The antibody covered a largely hydrophobic surface on a DUF2922 domain-containing protein from Thermotogales: one face of a helix, the loop after it, and aliphatic side chains from neighboring strands. All structures and outcomes described here were computed, so statements about binding express the modelled quality of an interface, untested by experiment.

Target sequence: MKRLTLVYRKLENGQMKTYRINIPEPVDNINVQELQQDMEYLKAINVVPDGFEPDEARVTETNIEVLINLIE

Starting antibody Fv, numbered sequentially along each chain: VH: EVQLVQSGAEVKKPGASVKVSCKASGYGSDKFAIHWVRQAPGQGLEWIGYIVARIDFPTYARKFQGRVTMTADTSTSTVYMELSSLRSEDTAVYYCARHLGLEHIGLAYWGQGTLVTVSS VL: DVQVTQSPSSLSASVGDRVTITCRSSQSLEYSPGVYFLSWYLHKPGKAPQLLIYEASNRLSGVPDRFSGSGSGTDFTLTISSLQPEDFATYYCQQSRYYPWTFGQGTKVEIK

The two are predicted to dock like this:
């Protein structure tokens, strides 16, 4: 299972604040330029709170191997 | 080519709910926000809210908070707007609309409109 | 909520006239330096609204040259340089800088 996380950050009163958007089941061949544009779009339409700026995008993959299954 | 096709006209009684569909085709149908805008007879345009289907992120105008629910079915490229506790004032043409592209915030693509009539 | 107010609410004009519609926002619509999230739409009965101008001054491709947008901050103007018979419509401004997005009350343009 793969998840794409878009990370936005804002420096406020000396503290770094973080806002995350999780996208389930991302496409396999992510175009980085298109992803940067998508992050700017989501900011422009107020999905991202004021003052937060694009910082990071990462894919997390989780795999589960069942070694024992006794109950079915 | 981008197209937005809405479900047909509805007649509802006060207190009921209505669910209008908007099927999007063409580039970006699941990643751009789909907005809902209505026009009551003799009135101006009124923004209801939007949904970004890919991230299941709806945003509603304060006036409709608590009565509107927007959902998406990405497998059919369809978004839905459901308005509950209908009143006669909710009689309007309901439009779905979408941005031109990533760099343009104007609503360039519009569905054909769905007339919802609320009457006893 | 950020309110946008149009003036006038209606007007009568002749073909060939210069028509000016103003839109005033209760807060600045600046998103970034020189970029203002203000759009103009044309709406005719029985049809979906039609985008004319986005980001205050950018004419959408396919919109005739007689339509132009200007303004900054809180004050915006749509100008039709030479009114044509097909320009009979209600015109709306719309801000998209702040949640919730809001439309002006509309300006009905009628032919004399």
């Amino acid at each position: 299972m793969k998840r794409l996380t878009l990370v936005y950050r804002k420096l406020e009163n000396g503290q770094m604040k973080t806002y995350r958007i999780n996208i389930p089941e991302p496409v396999d061949n992510i175009n980085v330029q298109e992803l940067q544009q998508d992050m700017e779009y989501l900011k422009a339409i107020n999905v991202v709170p004021d003052g937060f700026e694009p910082d990071e995008a990462r894919v997390t993959e989780t795999n589960i191997e069942v070694l024992i299954n006794l109950i079915e | 080519e981008v197209q937005l096709v809405q479900s047909g006209a509805e007649v509802k009684k006060p207190g009921a709910s209505v669910k209008v569909s908007c099927k999007a085709s063409g580039y970006g149908s699941d990643k751009f926000a789909i907005h809902w805008v209505r026009q009551a007879p003799g009135q101006g345009l009124e923004w209801i809210g939007y949904i970004v289907a890919r991230i299941d992120f709806p945003t509603y105008a304060r006036k409709f908070q608590g009565r509107v629910t927007m959902t998406a079915d990405t497998s059919t490229s369809t978004v839905y707007m459901e308005l509950s506790s209908l009143r006669s004032e909710d009689t309007a043409v309901y439009y779905c609309a979408r941005h031109l592209g990533l760099e343009h915030i104007g609503l360039a693509y519009w569905g054909q409109g769905t007339l919802v009539t609320v009457s006893s | 909520d950020v309110q946008v107010t149009q003036s006038p609410s209606s007007l009568s004009a002749s073909v060939g006239d210069r028509v000016t519609i103003t839109c005033r926002s209760s807060q600045s619509l600046e998103y970034s330096p020189g970029v203002y999230f203000l759009s103009w739409y044309l709406h005719k009965p029985g049809k979906a609204p039609q985008l004319l101008i986005y980001e205050a001054s950018n004419r959408l491709s396919g919109v005739p040259d007689r339509f132009s947008g200007s303004g900054s901050g809180t004050d915006f103007t749509l100008t039709i340089s030479s009114l044509q018979p097909e320009d009979f419509a209600t015109y709306y401004c719309q801000q998209s800088r702040y949640y919730p997005w809001t439309f002006g009350q509309g300006t009905k343009v009628e032919i004399k």

On the target's helix, heavy-chain K31 formed a salt bridge with D38, heavy-chain F32, A33 and H99 surrounded Y41, and light-chain Y31 and F37 covered A44. CDR-H2 reached from the target's I45 and V47 to its strand residues I21 and I23. Each mutant was made from the best design so far and compared with it.

## Mutant 1: heavy-chain 55, light-chain 37

Heavy-chain I55->Y with light-chain F37->T had a strongly negative predicted effect. The isoleucine had rested against target I21, and the phenylalanine against target A44. No reliable pose emerged, so crowding at the first site and lost coverage at the second remained only possibilities.

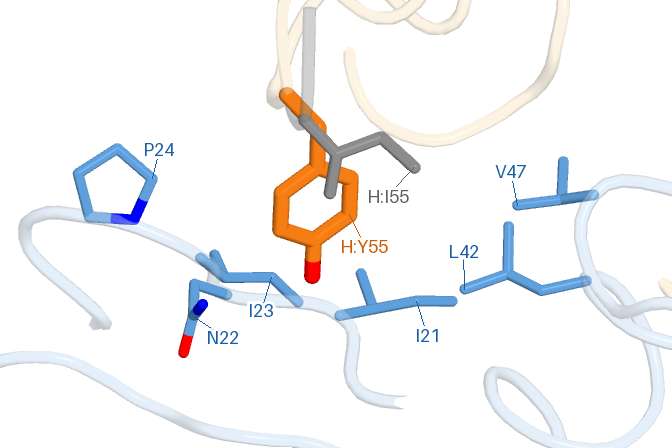
Heavy-chain I55->Y is laid onto the earlier pose, with the old side chain gray, the new one orange, and target residues including I21, I23 and L42 blue. Dashes in these pictures mark polar contacts in a single prediction; the description keeps to bonds found in a majority of the models.

## Mutant 2: heavy-chain 54 and 57

The mutant carrying heavy-chain R54->L and F57->Y underperformed in silico. R54 had lain against target I23 and hydrogen-bonded to the backbone of P24 and E25, while F57 covered target V47. A leucine side chain cannot make those bonds, but neither new residue could be placed with confidence.

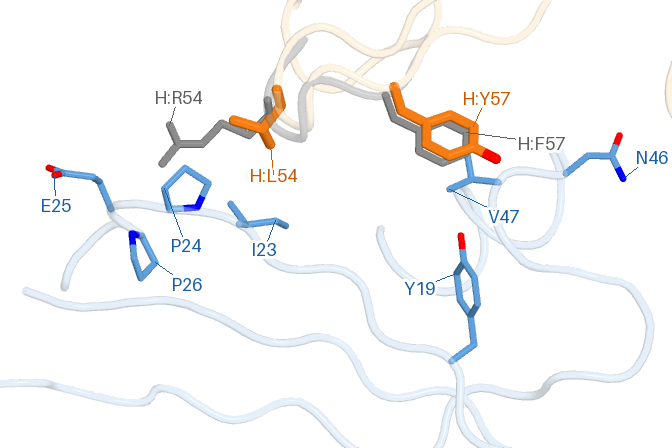
Heavy-chain R54->L and F57->Y are shown with target I23, P24, E25 and V47.

## Mutant 3: heavy-chain 54 and 57

Pairing heavy-chain R54->Y with F57->Y gave a large negative predicted effect. The pose was again uncertain. Because the preceding mutant shared F57->Y, tyrosine appeared to suit position 54 less well than leucine did.

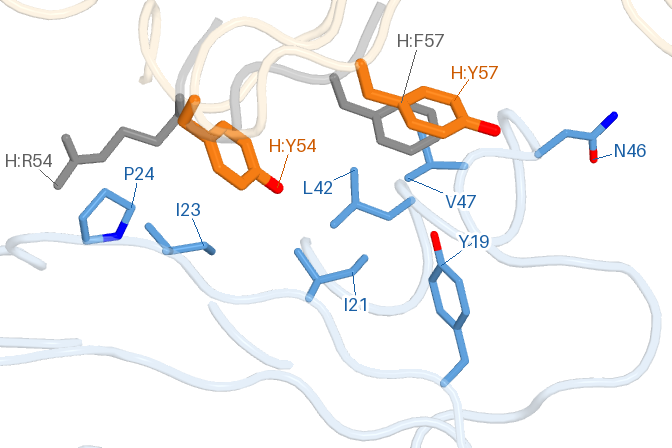
Heavy-chain R54->Y and F57->Y are shown with target I21, I23, P24 and V47.

## Mutant 4: heavy-chain 57

On its own, heavy-chain F57->Y underperformed in silico. The substitution added only a hydroxyl to the ring that had covered target V47. A polar group may have been costly beside that nonpolar side chain, although there was no dependable structure to confirm it.

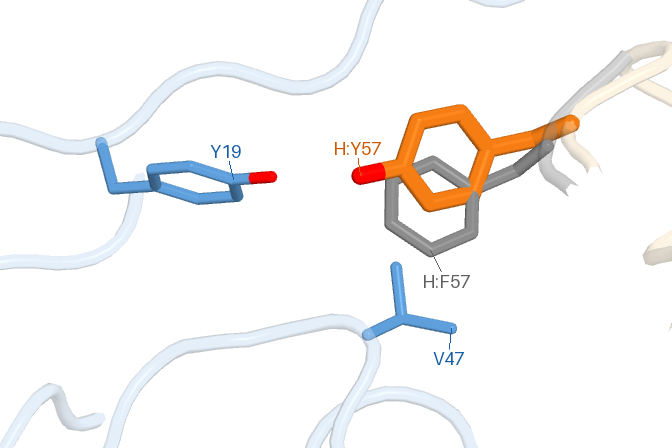
Heavy-chain F57->Y is overlaid on the earlier pose beside target Y19 and V47.

## Mutant 5: heavy-chain 33 and 57

The predicted effect of heavy-chain A33->L with F57->L was negative. A33 had hydrogen-bonded to target Y41 through its backbone, which required no larger side chain, and F57 had offered target V47 a broad ring. The new contacts were unresolved, and neither substitution could be blamed alone.

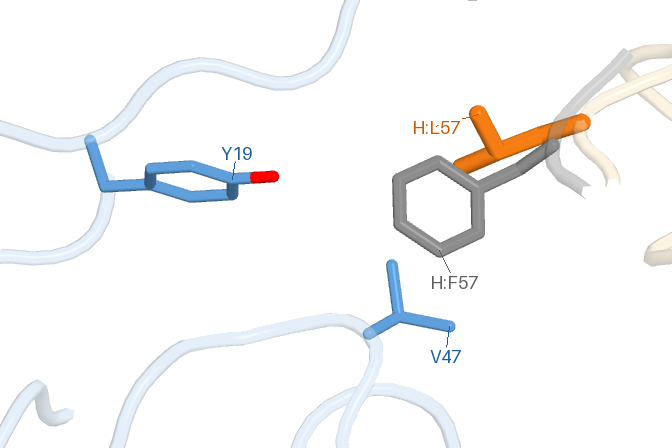
Heavy-chain F57->L is overlaid on the earlier pose beside target Y19 and V47.

## Mutant 6: light-chain 101

Light-chain W101->Y outperformed the starting design in silico by a wide margin. This CDR-L3 tryptophan had only grazed target I45 and N46, whereas tyrosine hydrogen-bonded to N46 and to the backbone of I45. Heavy-chain H99 also gained packing against target I45. The smaller ring and its hydroxyl probably fitted the polar groups at the helix end better, and the substitution was carried forward.

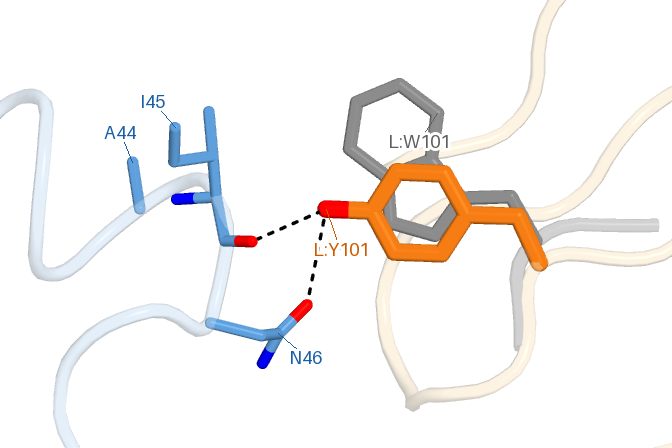
Light-chain W101->Y is shown with target A44, I45 and N46.

## Mutant 7: light-chain 37 and 96

Light-chain F37->V with S96->Y greatly underperformed the best design so far in silico. F37 had covered target A44, and S96 had brushed A44 and N46. Shrinking one side chain while enlarging the other may have spoiled the fit around that alanine, but no trustworthy pose was obtained.

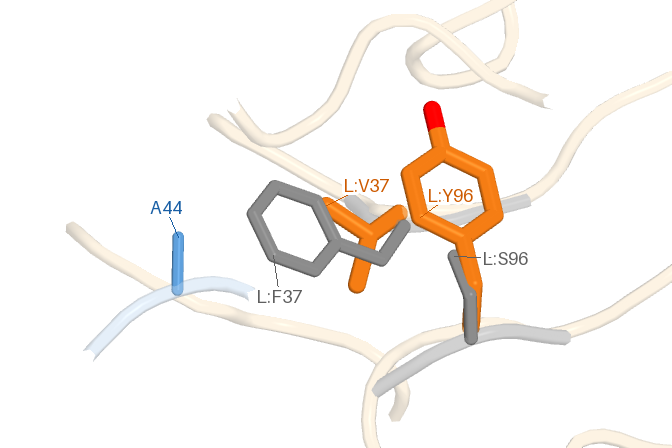
Light-chain F37->V and S96->Y are laid onto the earlier pose near target A44.

## Mutant 8: heavy-chain 54

For heavy-chain R54->N, the predicted effect was strongly negative. Arginine had combined packing against target I23 with hydrogen bonds to the adjacent backbone. Short, polar asparagine probably lacked the reach for that role, though its placement was uncertain.

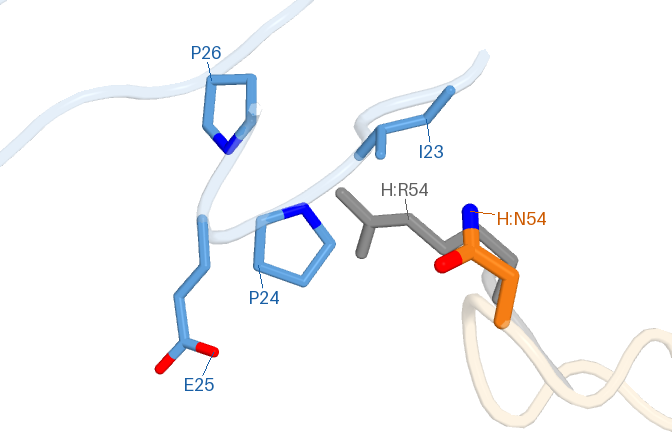
Heavy-chain R54->N is laid onto the earlier pose near target I23, P24 and E25.

## Mutant 9: heavy-chain 54 and 99

Heavy-chain R54->W with H99->D had a positive predicted effect. Tryptophan gave up arginine's hydrogen bonds but kept target I23 and added packing against L6, L35 and D38. In CDR-H3, aspartate preserved histidine's hydrogen bond and packing with target Y41 while losing I45.

The broad indole may have bridged strands and helix in a way that leucine, tyrosine and asparagine could not, although its contribution was not isolated. Both substitutions were kept.

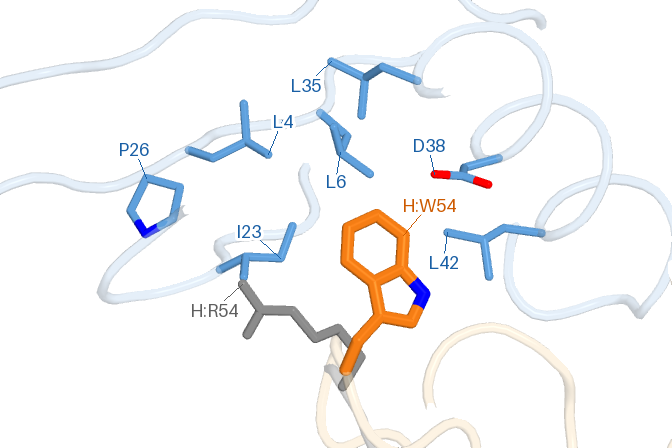
Heavy-chain R54->W is shown with target L6, I23, L35, D38 and L42.

## Mutant 10: heavy-chain 58, light-chain 99

Together, heavy-chain P58->E and light-chain Y99->G outperformed the best design so far in silico. Before and after, the first position made no lasting target contact and the second only skimmed target N46. At target Q37, heavy-chain L102 gained packing while heavy-chain E103 lost a hydrogen bond. These contacts did not explain the gain. Both substitutions were carried forward.

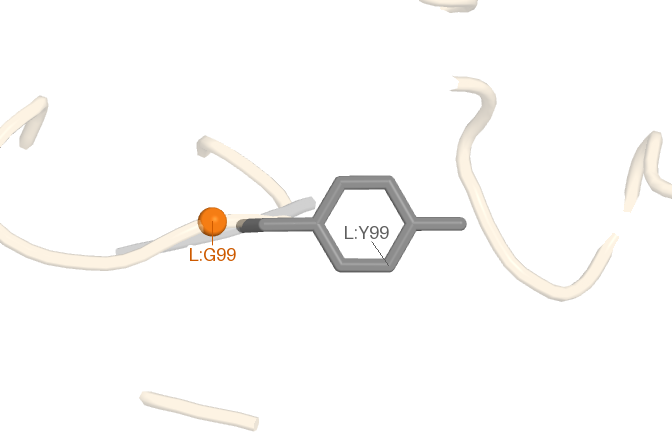
Light-chain Y99->G is shown with no target residue near enough to draw.

## Mutant 11: light-chain 31

Light-chain Y31->R was about neutral in silico. Tyrosine's packing against target K43 and A44 gave way to a hydrogen bond with the K43 backbone and a salt bridge with target D50. The polar gains apparently balanced the lost packing, and Y31 was retained.

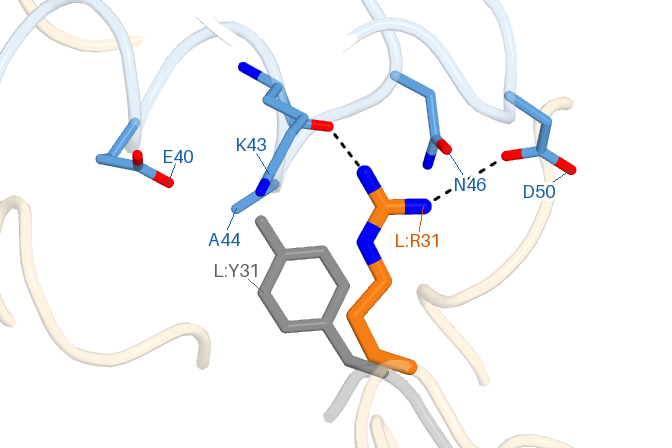
Light-chain Y31->R is shown with target K43, A44 and D50.

## Mutant 12: heavy-chain 50 and 57

A negative predicted effect followed heavy-chain Y50->L with F57->N. Y50 had hydrogen-bonded to the backbone of target I45 and pressed against I45 and V47, whereas leucine scarcely reached I45. N57 still met target V47. Heavy-chain W54 also lost target L6 and heavy-chain I55 lost target V47, suggesting a looser seat for CDR-H2 as a whole.

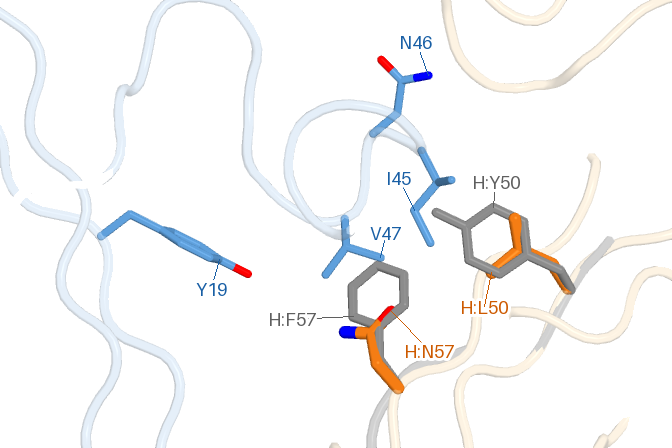
Heavy-chain Y50->L and F57->N are shown with target I45, N46 and V47.

## Mutant 13: heavy-chain 50, light-chain 99

Heavy-chain Y50->W with light-chain G99->T underperformed in silico. Tryptophan kept the packing against target I45 and V47 but dropped the hydrogen bond, while threonine stayed at the margin. Target N46 exchanged its hydrogen bond with light-chain Y101 for one with light-chain R97, and heavy-chain L102 lost packing against target Q37 and Y41. An aromatic ring alone seemed insufficient at position 50, though threonine may have shared the blame.

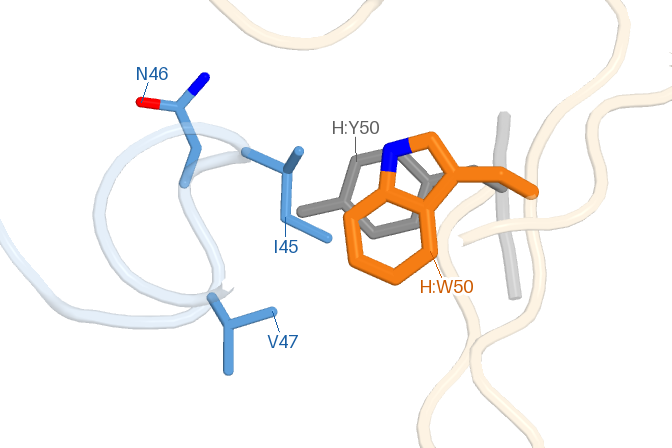
Heavy-chain Y50->W is shown with target I45, N46 and V47.

## Mutant 14: heavy-chain 50

The single substitution heavy-chain Y50->P had a negative predicted effect. Proline maintained none of tyrosine's contacts with target I45 and V47, and light-chain Y101 lost its hydrogen bonds to target I45 and N46. Y50 may therefore have helped hold the helix end against the light chain, although proline could also have distorted the antibody's backbone.

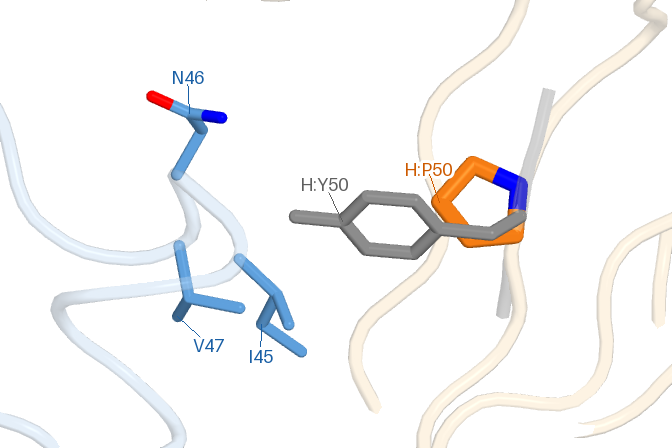
Heavy-chain Y50->P is shown with target I45, N46 and V47.

## Mutant 15: heavy-chain 33 and 102

With heavy-chain A33->Y and L102->S, the antibody underperformed severely in silico. Tyrosine lay against target Y41 and I45 but lacked alanine's backbone hydrogen bond to Y41. Serine still touched Y41 but lost leucine's packing and backbone hydrogen bond with target Q37.

Although light-chain S96 gained a backbone hydrogen bond to target N46, heavy-chain Y50 lost packing against target I45, and heavy-chain W54 against target L6 and L35. Bulk at position 33 may have pushed CDR-H2 away.

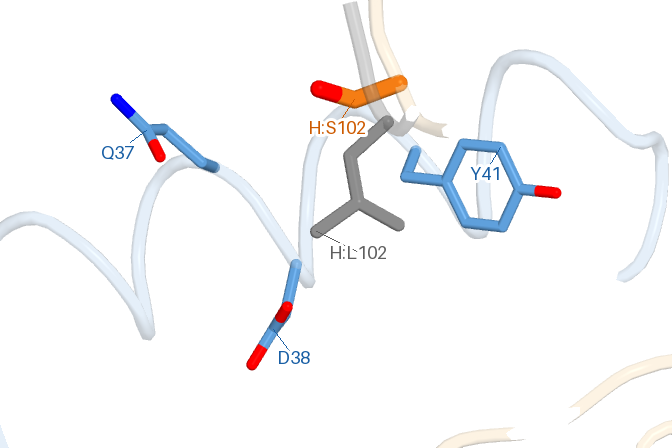
Heavy-chain L102->S is shown with target Q37, D38 and Y41.

## Mutant 16: heavy-chain 54 and 55

The predicted effect of heavy-chain W54->N with I55->L was negative. Tryptophan had spanned target L6, I23, L35, D38 and L42, while asparagine merely brushed I23. Leucine kept isoleucine's contacts with target I21, I23 and L42 but missed V47. Reduced hydrophobic coverage was the likely cause.

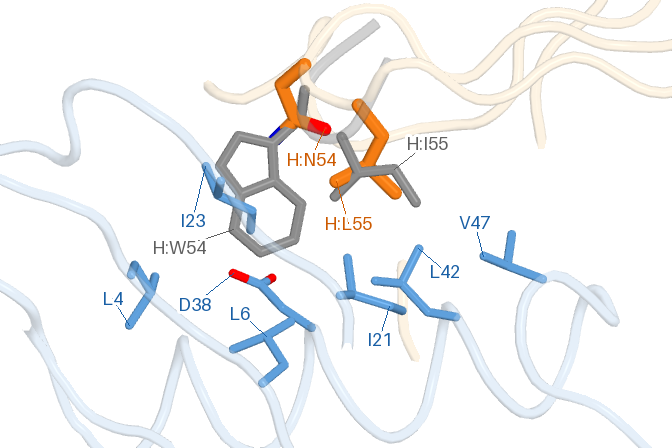
Heavy-chain W54->N and I55->L are shown with target L6, I21, I23, L42 and V47.

## Mutant 17: heavy-chain 33, light-chain 97

Heavy-chain A33->F with light-chain R97->S had a large negative predicted effect. A33 had hydrogen-bonded to target Y41, and R97 had made a backbone hydrogen bond to target N46 and a salt bridge with D50. The mutant could not be positioned reliably, leaving both added bulk and lost charge as plausible causes.

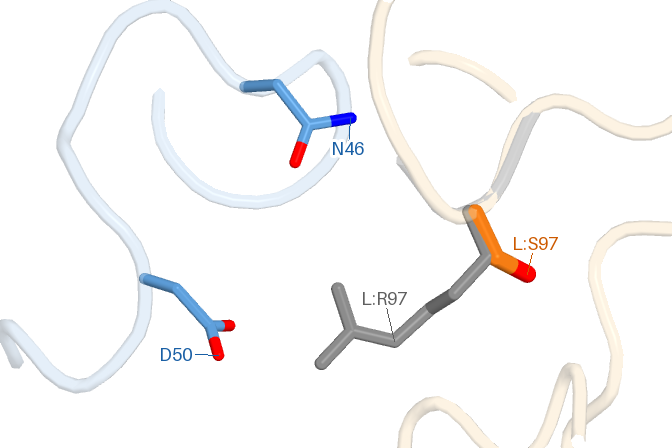
Light-chain R97->S is overlaid on the earlier pose beside target N46 and D50.

## What the predictions favored

The best design overall was mutant 10, which carried heavy-chain R54->W, P58->E and H99->D with light-chain Y99->G and W101->Y. It far outperformed the starting design in silico, and its interface was predicted with confidence.

Its sequence was: VH: EVQLVQSGAEVKKPGASVKVSCKASGYGSDKFAIHWVRQAPGQGLEWIGYIVAWIDFETYARKFQGRVTMTADTSTSTVYMELSSLRSEDTAVYYCARDLGLEHIGLAYWGQGTLVTVSS VL: DVQVTQSPSSLSASVGDRVTITCRSSQSLEYSPGVYFLSWYLHKPGKAPQLLIYEASNRLSGVPDRFSGSGSGTDFTLTISSLQPEDFATYYCQQSRYGPYTFGQGTKVEIK

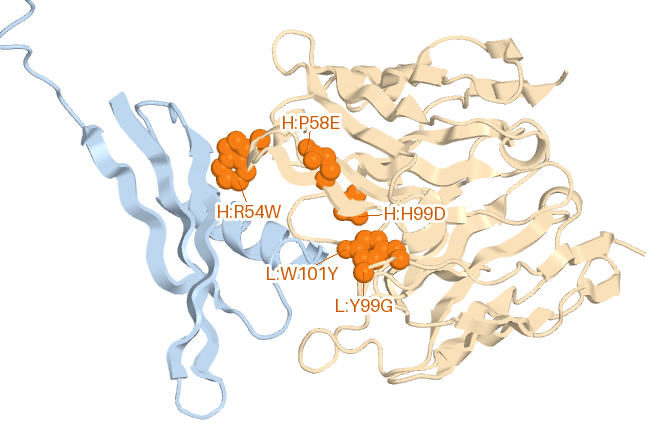
The whole final complex shows the target in pale blue, the antibody in pale orange, and side chains that differ from the start as orange spheres.

At target I45 and N46, the predictions favored tyrosines able to hydrogen-bond to the helix end. Single substitutions supported this at both heavy-chain 50 and light-chain 101. Across the hydrophobic surface formed by target L6, I21, I23, L35, L42 and V47, they favored tryptophan, isoleucine and phenylalanine at heavy-chain 54, 55 and 57, though much of that evidence came from paired substitutions.

Along the helix, the preferred design met target Y41 with a small residue at heavy-chain 33 and a hydrogen-bonding one at heavy-chain 99. It covered target Q37 with leucine at heavy-chain 102, and target A44 with an aromatic ring at light-chain 37. Basic residues at heavy-chain 31 and light-chain 97 paired with target D38 and D50, while light-chain 31 accepted either tyrosine or arginine.

The predictions argued against replacing heavy-chain Y50, shortening heavy-chain 54 to asparagine, or adding a hydroxyl to heavy-chain F57. With less certainty, because these changes were never tried alone, they also argued against enlarging heavy-chain A33 or shrinking light-chain F37.